Interviewer: The binder covers a patch of helices and loops, rich in arginine, lysine and glycine, on Bifidobacterium 5-formyltetrahydrofolate cyclo-ligase.

The target sequence is: MLADMEANETKQALRKNAIARRKTTTAAQRLHAGETIARCIGGLPLPDRRCTVAAYVSMGSEVETRPLLHTLAEHGHRILLPRLGAGLEIGWGEYSDAPFEDYGERRPQEPSGATLPANILESASLILLPALLVDAWGNRLGRGGGWYDRALTHCVPGAPLVAVCWPWEVCAPPLPREPHDVPVTATLTPDGYTPIATSVG

The starting minibinder, 78 residues long, is: MKIEEALEKIKRYKEEVYNNLESEEDKAILEQVYNEFMEDYKNTGDFSASLEDYLDELEIQFIPYLPGDMLEKLEKFL

Modelled complex:
């Protein structure tokens, strides 16, 4: 117990360990995982009609999200993707057939086109977000920039928040929690969509 | 660009990120990562190798959502 808390409580170590494990995957495995989560669309908490989905463009050793983005678009959904701009500002852009803007290997690609304001997130019926770890209560560990913690201040209370990650990244030991953190309501991994029982709709 | 000028810009970019972080733990991580970069450079004299390790650690700890194009700006010093 105490040794686990001391050894496993630092965000720096948890992030390094999660990324190191992800890097044991191949690009083919990441793409296959992405195709698998795209086939899970029928299990997502989407309304019966076209809606707005906030999602993201995967990078590096993440499960590939591009197949899921394509599938959501084929079903007629509006997809909002992060626009990082030049600072810490919260912005969004709309997914389209246009090529993504590429800012190098250390930063995710972004949608082309107009930057939408942070409060557009109020229109999202479903929010898909990256996570390195998710515990049994829906607390997640992301990277330290805090973009999603800031962006989620704009979501509708009770909106489905789905962490997309690798299967070994769910059910982590209890993660550190800040007072303003919003727990996720479910996980989506190549093993499928799993609601988190402690999350209240 | 001279290494000394690059080091001053790297410090200013680090301070910009620091001032925009909300978590005290993430602030401490940023300072530690930066200090490890400076110590590694001091000990090895290999600016490009030390900077590459710094950028890798920033990516691990803070990407994808650091300010704008900060990592690309830092890569220009390689």
């Amino acid at each position: 117990m105490l040794a686990d808390m001391e050894a496993n409580e630092t965000k720096q170590a948890l992030r390094k360990n999660a990324i190191a494990r992800r890097k044991t995957t191949t690009a083919a495995q990441r793409l296959h995982a992405g195709e698998t989560i795209a086939r899970c669309i029928g299990g997502l908490p989407l309304p019966d009609r076209r809606c707005t989905v906030a999602a993201y463009v995967s990078m590096g050793s993440e499960v590939e999200t591009r197949p899921l983005l394509h599938t959501l678009a084929e079903h007629g959904h509006r997809i909002l993707l992060p626009r990082l701009g030049a600072g810490l500002e919260i912005g969004w852009g709309e997914y389209s057939d246009a090529p993504f803007e590429d800012y190098g290997e250390r930063r995710p690609q972004e949608p082309s086109g107009a930057t939408l304001p942070a409060n557009i997130l109020e229109s999202a019926s479903l929010i898909l977000l990256p996570a390195l770890l998710v515990d049994a209560w829906g607390n997640r560990l992301g990277r330290g920039g805090g973009w999603y913690d800031r962006a989620l201040t704009h979501c509708v209370p009770g909106a489905p928040l789905v962490a997309v990650c690798w299967p070994w990244e769910v059910c982590a030991p209890p993660l550190p929690r800040e007072p303003h953190d919003v727990p996720v309501t479910a996980t989506l991994t190549p093993d499928g969509y799993t609601p988190i029982a402690t999350s209240v709709g | 660009m001279k290494i000394e000028e690059a080091l001053e810009k790297i410090k200013r970019y680090k301070e910009e990120v620091y001032n925009n972080l909300e978590s005290e733990e993430d602030k401490a991580i940023l300072e530690q990562v930066y200090n490890e970069f400076m110590e590694d450079y001091k000990n090895t004299g290999d600016f490009s190798a030390s900077l590459e390790d710094y950028l890798d650690e920033l990516e691990i700890q803070f990407i994808p959502y650091l300010p704008g194009d900060m990592l690309e700006k830092l890569e220009k010093f390689l």

How should we read the outcomes?

Designer: Structures and binding effects alike are computed, and none has been checked by experiment. Each step is compared with the parent sequence, the best design up to that point.

Interviewer: What happens with I60L and I63L, in the binder's third helix?

Designer: Predicted binding is improved, and both enter the parent sequence. Leu60 keeps the packing on target Arg15, Lys16 and Ile19 and adds a backbone hydrogen bond to Gly144. Where Ile63 only grazed the target, Leu63 rests against its Leu84, Arg107 and Pro108. Leucine's shape may fit better, but the pose also shifts, and neither change can take sole credit.

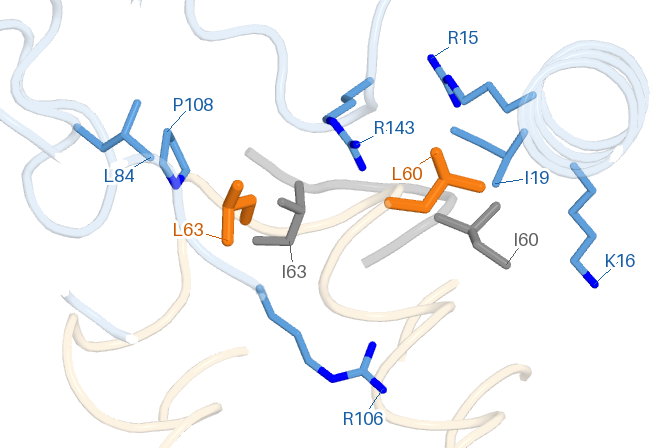
I60L and I63L, with old side chains gray and new ones orange, near target Arg15, Ile19, Leu84 and Pro108 in blue. Dashes in these pictures mark polar contacts in a single prediction; some don't hold up in repeat predictions, and the text doesn't count them.

Interviewer: And E57D with P64M, in the same helix?

Designer: The modelled interaction gets weaker. Asp57 keeps the salt bridge to target Lys16 but loses the packing. Met64 still touches target Trp147 and reaches Leu84, yet gives up proline's contact with Gly145 and backbone hydrogen bond to Gly87.

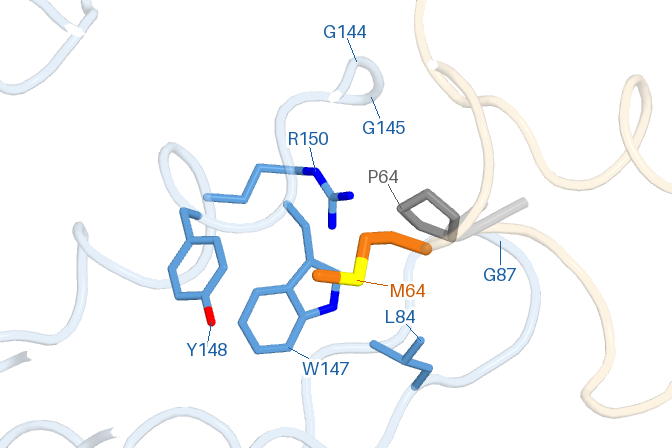
P64M beside target Leu84, Gly87, Gly145 and Trp147.

Interviewer: What about E59Q and Q61F?

Designer: Predicted affinity is much lower. Neutral Gln59 cannot keep glutamate's salt bridges to target Arg106 and Arg143. Phe61 lies against target Gln12 and Lys16, but its ring cannot replace the hydrogen bond to Gln12.

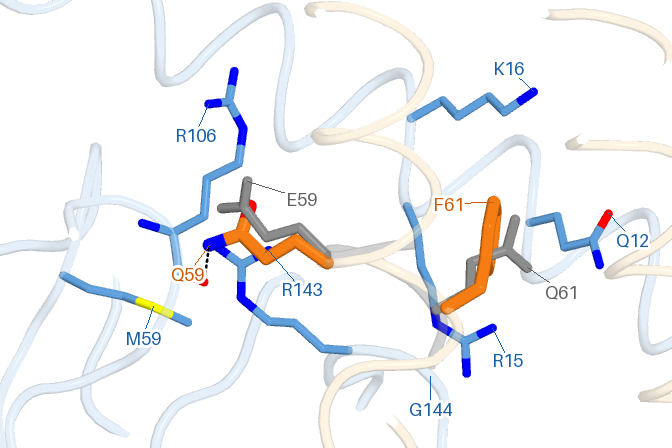
Q61F and E59Q with target Gln12, Lys16, Arg106 and Arg143.

Interviewer: The next step combines E25N, in the second helix, with L60V and L63F.

Designer: This is expected to be a far weaker binder. No reliable bound arrangement emerges, so the new contacts are unknown. Valine may underfill the space by target Ile19, or phenylalanine crowd target Leu84 and Pro108, but that is conjecture.

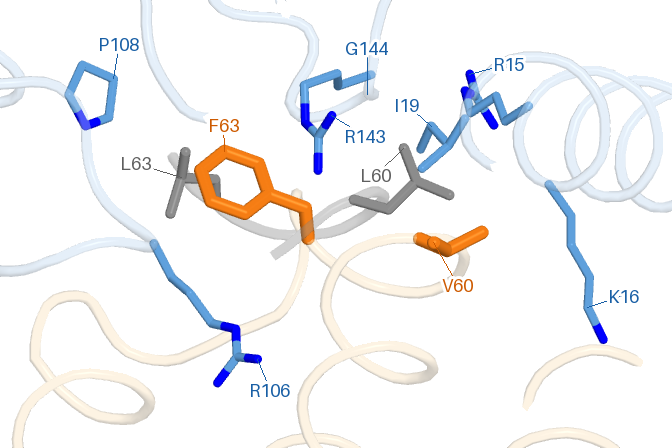
L60V and L63F with target Arg15, Ile19 and Pro108.

Interviewer: How do L60A and Q61T fare?

Designer: They are predicted to destabilize the complex greatly. Ala60 retains the backbone hydrogen bond to target Gly144 but loses the packing on Arg15, Lys16 and Ile19. Thr61 loses the hydrogen bonds to target Gln12 and Gly145. Both side chains are probably too short.

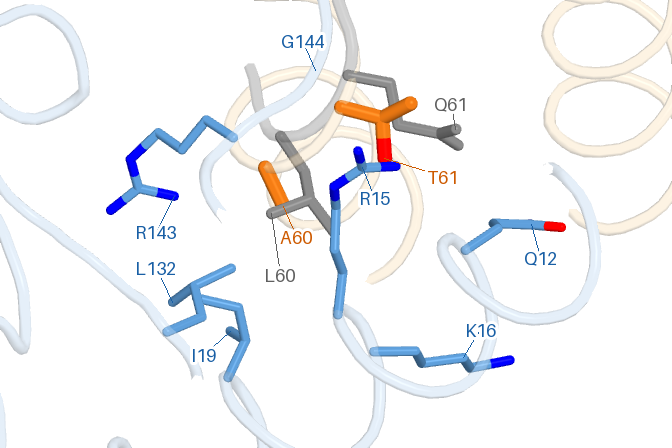
L60A and Q61T near target Gln12, Arg15, Lys16 and Ile19.

Interviewer: What of N20K, L55F and L71Y, in the first, third and fourth helices?

Designer: Predicted binding is sharply reduced, and the binder cannot be placed with confidence. In the parent sequence both leucines lean on target Arg106, while Asn20 hardly reaches the target. Aromatic rings might crowd that arginine, though no contacts are available to confirm it.

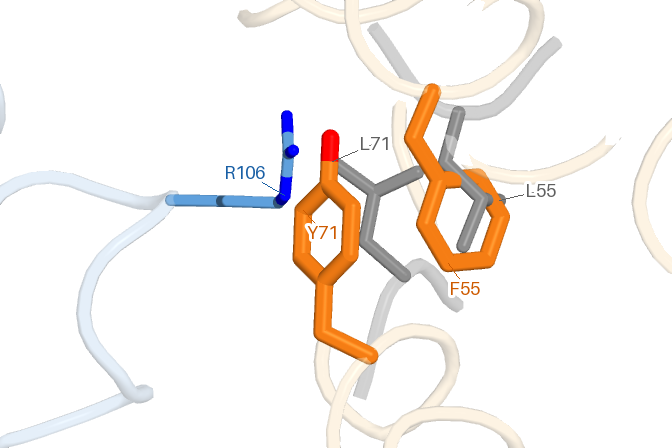
L55F and L71Y around target Arg106.

Interviewer: And E59Q alone?

Designer: Predicted affinity is lower. Gln59 hydrogen-bonds to the backbone of target Arg106, but the salt bridges to Arg106 and Arg143 disappear, as does packing on the target's Met59. Since glutamine is about the size of glutamate, the charge probably matters.

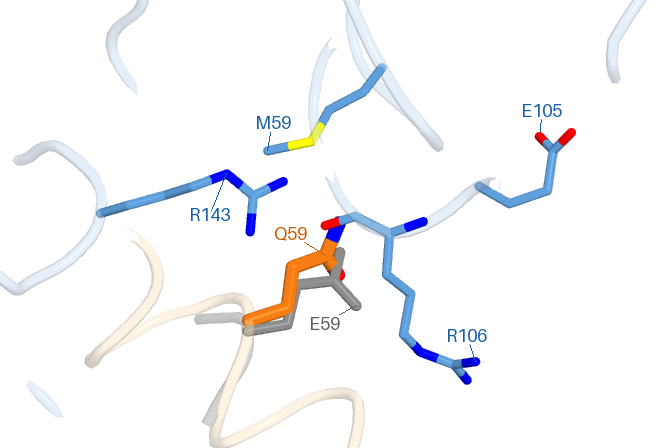
E59Q among target Met59, Arg106 and Arg143.

Interviewer: What comes of E52T, L71V and E72Q?

Designer: Together they are predicted to destabilize the complex. Thr52, in the third helix, loses a salt bridge to target Arg106. In the fourth, Val71 still touches that arginine, and Gln72 gains packing and a hydrogen bond with target Tyr103. Those gains apparently fail to offset the losses, which include binder Gln61's hydrogen bond to target Gln12.

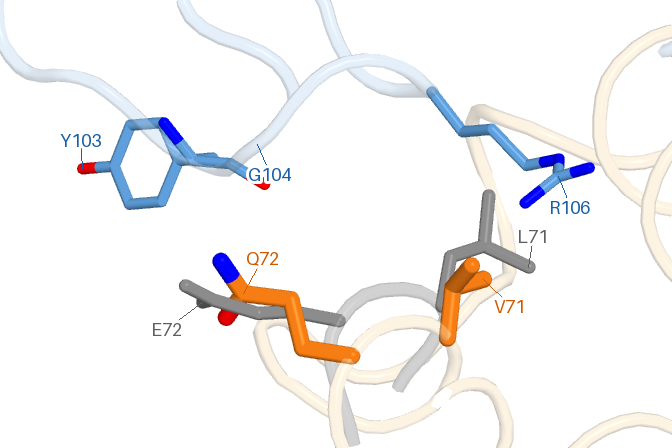
E72Q and L71V beside target Tyr103, Gly104 and Arg106.

Interviewer: What does Q61E do?

Designer: It is predicted to stabilize the complex, and joins the parent sequence. Glu61 trades the hydrogen bond to target Gln12 for packing and a salt bridge with Arg15, keeping its backbone bond to Gly145. Pairing that arginine with an opposite charge is the likely benefit.

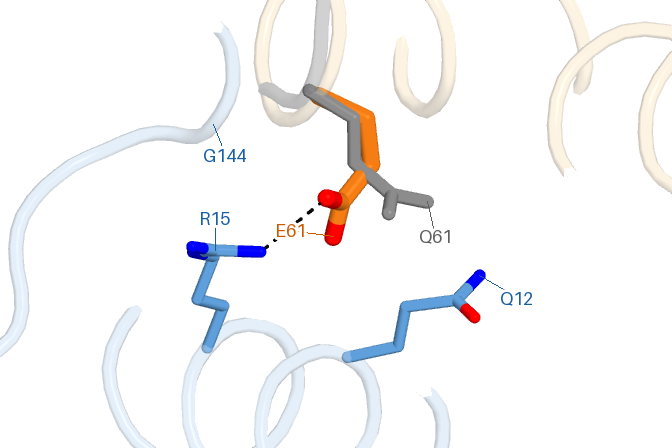
Q61E with target Gln12, Arg15 and Gly144.

Interviewer: How about E25N and Q32K in the second helix, with L66V in a loop?

Designer: The modelled interaction gets stronger, and all three are carried forward. Asn25 removes a negative charge near target Asp4, at the cost of a hydrogen bond to Asn8. Lys32 forms a salt bridge with target Glu9, where glutamine made little contact. Val66 preserves the backbone hydrogen bond to target Arg107. Better charge matching is plausible, but no change is isolated.

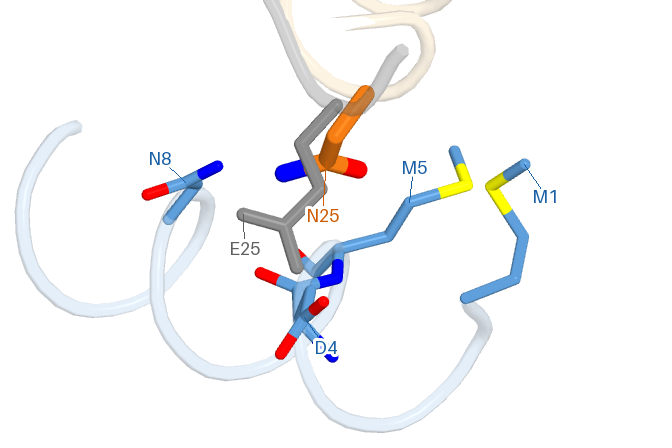
E25N near target Asp4, Met5 and Asn8.

Interviewer: And N25K at that same position?

Designer: Predicted binding is essentially unchanged, so Asn25 stays. Lys25 packs against target Asp4, which asparagine only brushed, but forms no salt bridge.

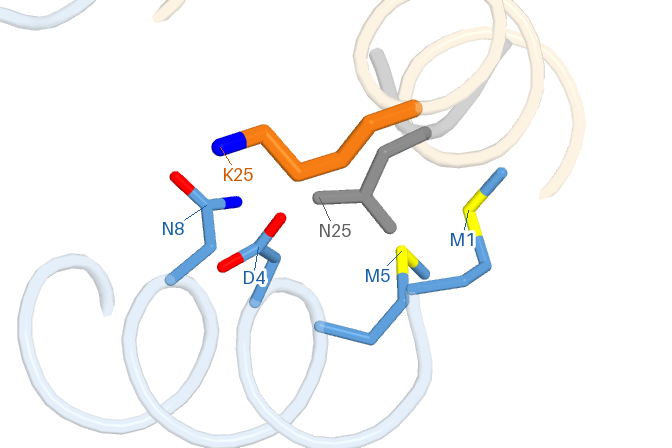
N25K near target Asp4, Met5 and Asn8.

Interviewer: What follows from E59M, L60I and Y65H, all in the third helix?

Designer: The variant is expected to be a much weaker binder, and has no dependable pose. Methionine removes the charge that paired with target Arg106 and Arg143, isoleucine reverses an earlier change, and histidine may miss Tyr65's hydrogen bonds to target Gly145 and Arg150. Their effects cannot be separated.

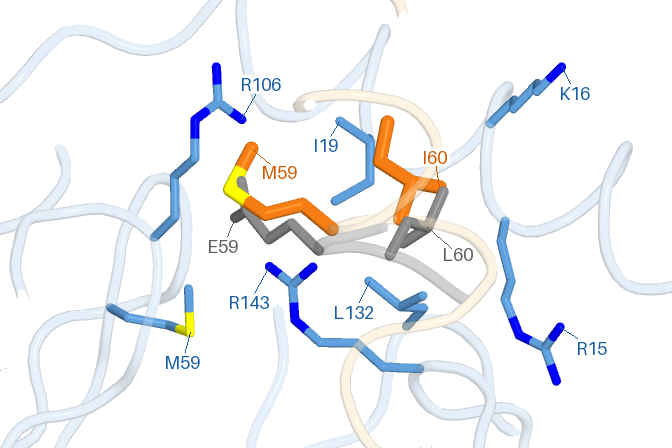
E59M and L60I laid onto the parent sequence's pose, near target Ile19, Arg106 and Arg143.

Interviewer: Suppose E59Q comes with L71F?

Designer: Predicted binding is reduced. Phe71 extends leucine's packing from target Arg106 to Arg107 as well, but Gln59 again forfeits its salt bridges. The extra packing seems insufficient to compensate.

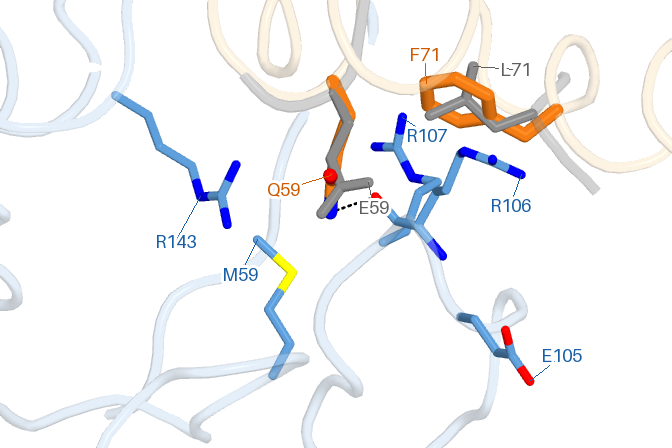
E59Q and L71F with target Arg106, Arg107 and Arg143.

Interviewer: And D56K, E59K and L60V?

Designer: Predicted affinity is far lower, with no trustworthy placement of the binder. Asp56 and Glu59 both paired with target Arg106, so lysines there probably repel it. Valine also shortens the side chain facing target Ile19.

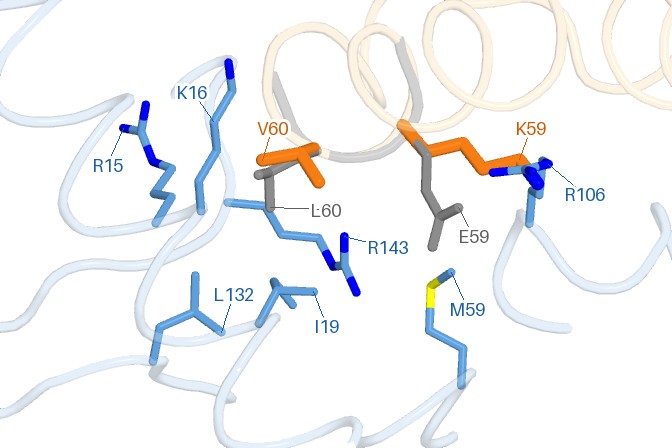
E59K and L60V laid onto the parent sequence's pose, near target Ile19, Arg106 and Arg143.

Interviewer: What about D26Y, Y65L and E72L?

Designer: The modelled interaction gets much weaker. Tyr26 reaches target Gly144, where aspartate had no steady partner. Leu65 still touches target Gly87 and Gly145, but loses Leu88 and the hydrogen bonds to Gly145 and Arg150. Leu72 largely lets go of target Tyr103. Losing Tyr65 may matter most, though this step cannot establish that.

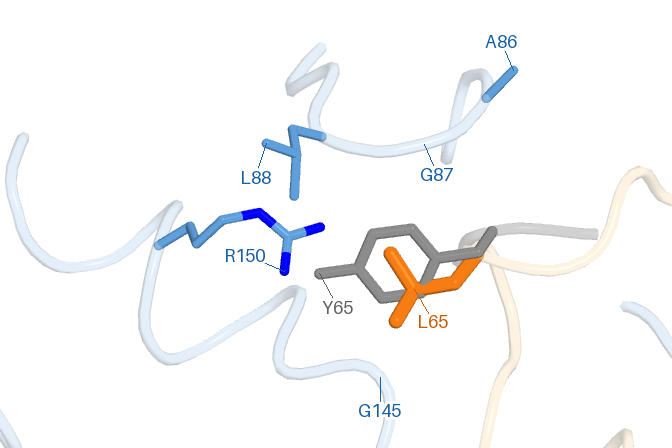
Y65L beside target Gly87, Leu88, Gly145 and Arg150.

Interviewer: Which design is best overall?

Designer: The one carrying E25N, Q32K, I60L, Q61E, I63L and L66V. It is expected to be a far stronger binder than the start, and its interface is modelled confidently.

Its sequence is: MKIEEALEKIKRYKEEVYNNLESENDKAILEKVYNEFMEDYKNTGDFSASLEDYLDELELEFLPYVPGDMLEKLEKFL

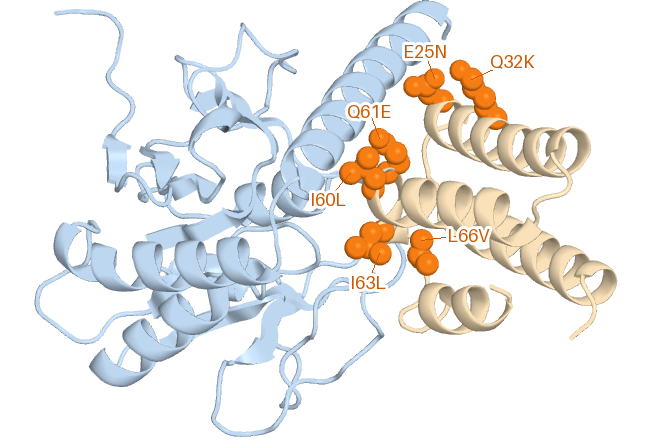
The final complex, with the target pale blue, the binder pale orange and side chains that differ from the start as orange spheres.

Interviewer: So what does this target want from a binder?

Designer: The predictions favor an acidic third helix with well-fitted hydrophobic side chains. The clearest evidence is for binder Glu59 against target Arg106 and Arg143, and binder Glu61 against target Arg15. The binder's Glu52, Asp56 and Glu75 also pair with that same Arg106.

Combined changes suggest leucines at binder positions 60 and 63, proline at 64, and tyrosine at 65 for both packing and hydrogen bonding. Near the target's acidic Asp4 and Glu9, the charge preference appears to turn, favoring asparagine or lysine at binder position 25 and lysine at 32.

The predictions argue against neutralizing or reversing the acids around target Arg106, shrinking binder positions 60 and 61, and counting on extra aromatic bulk to replace a salt bridge.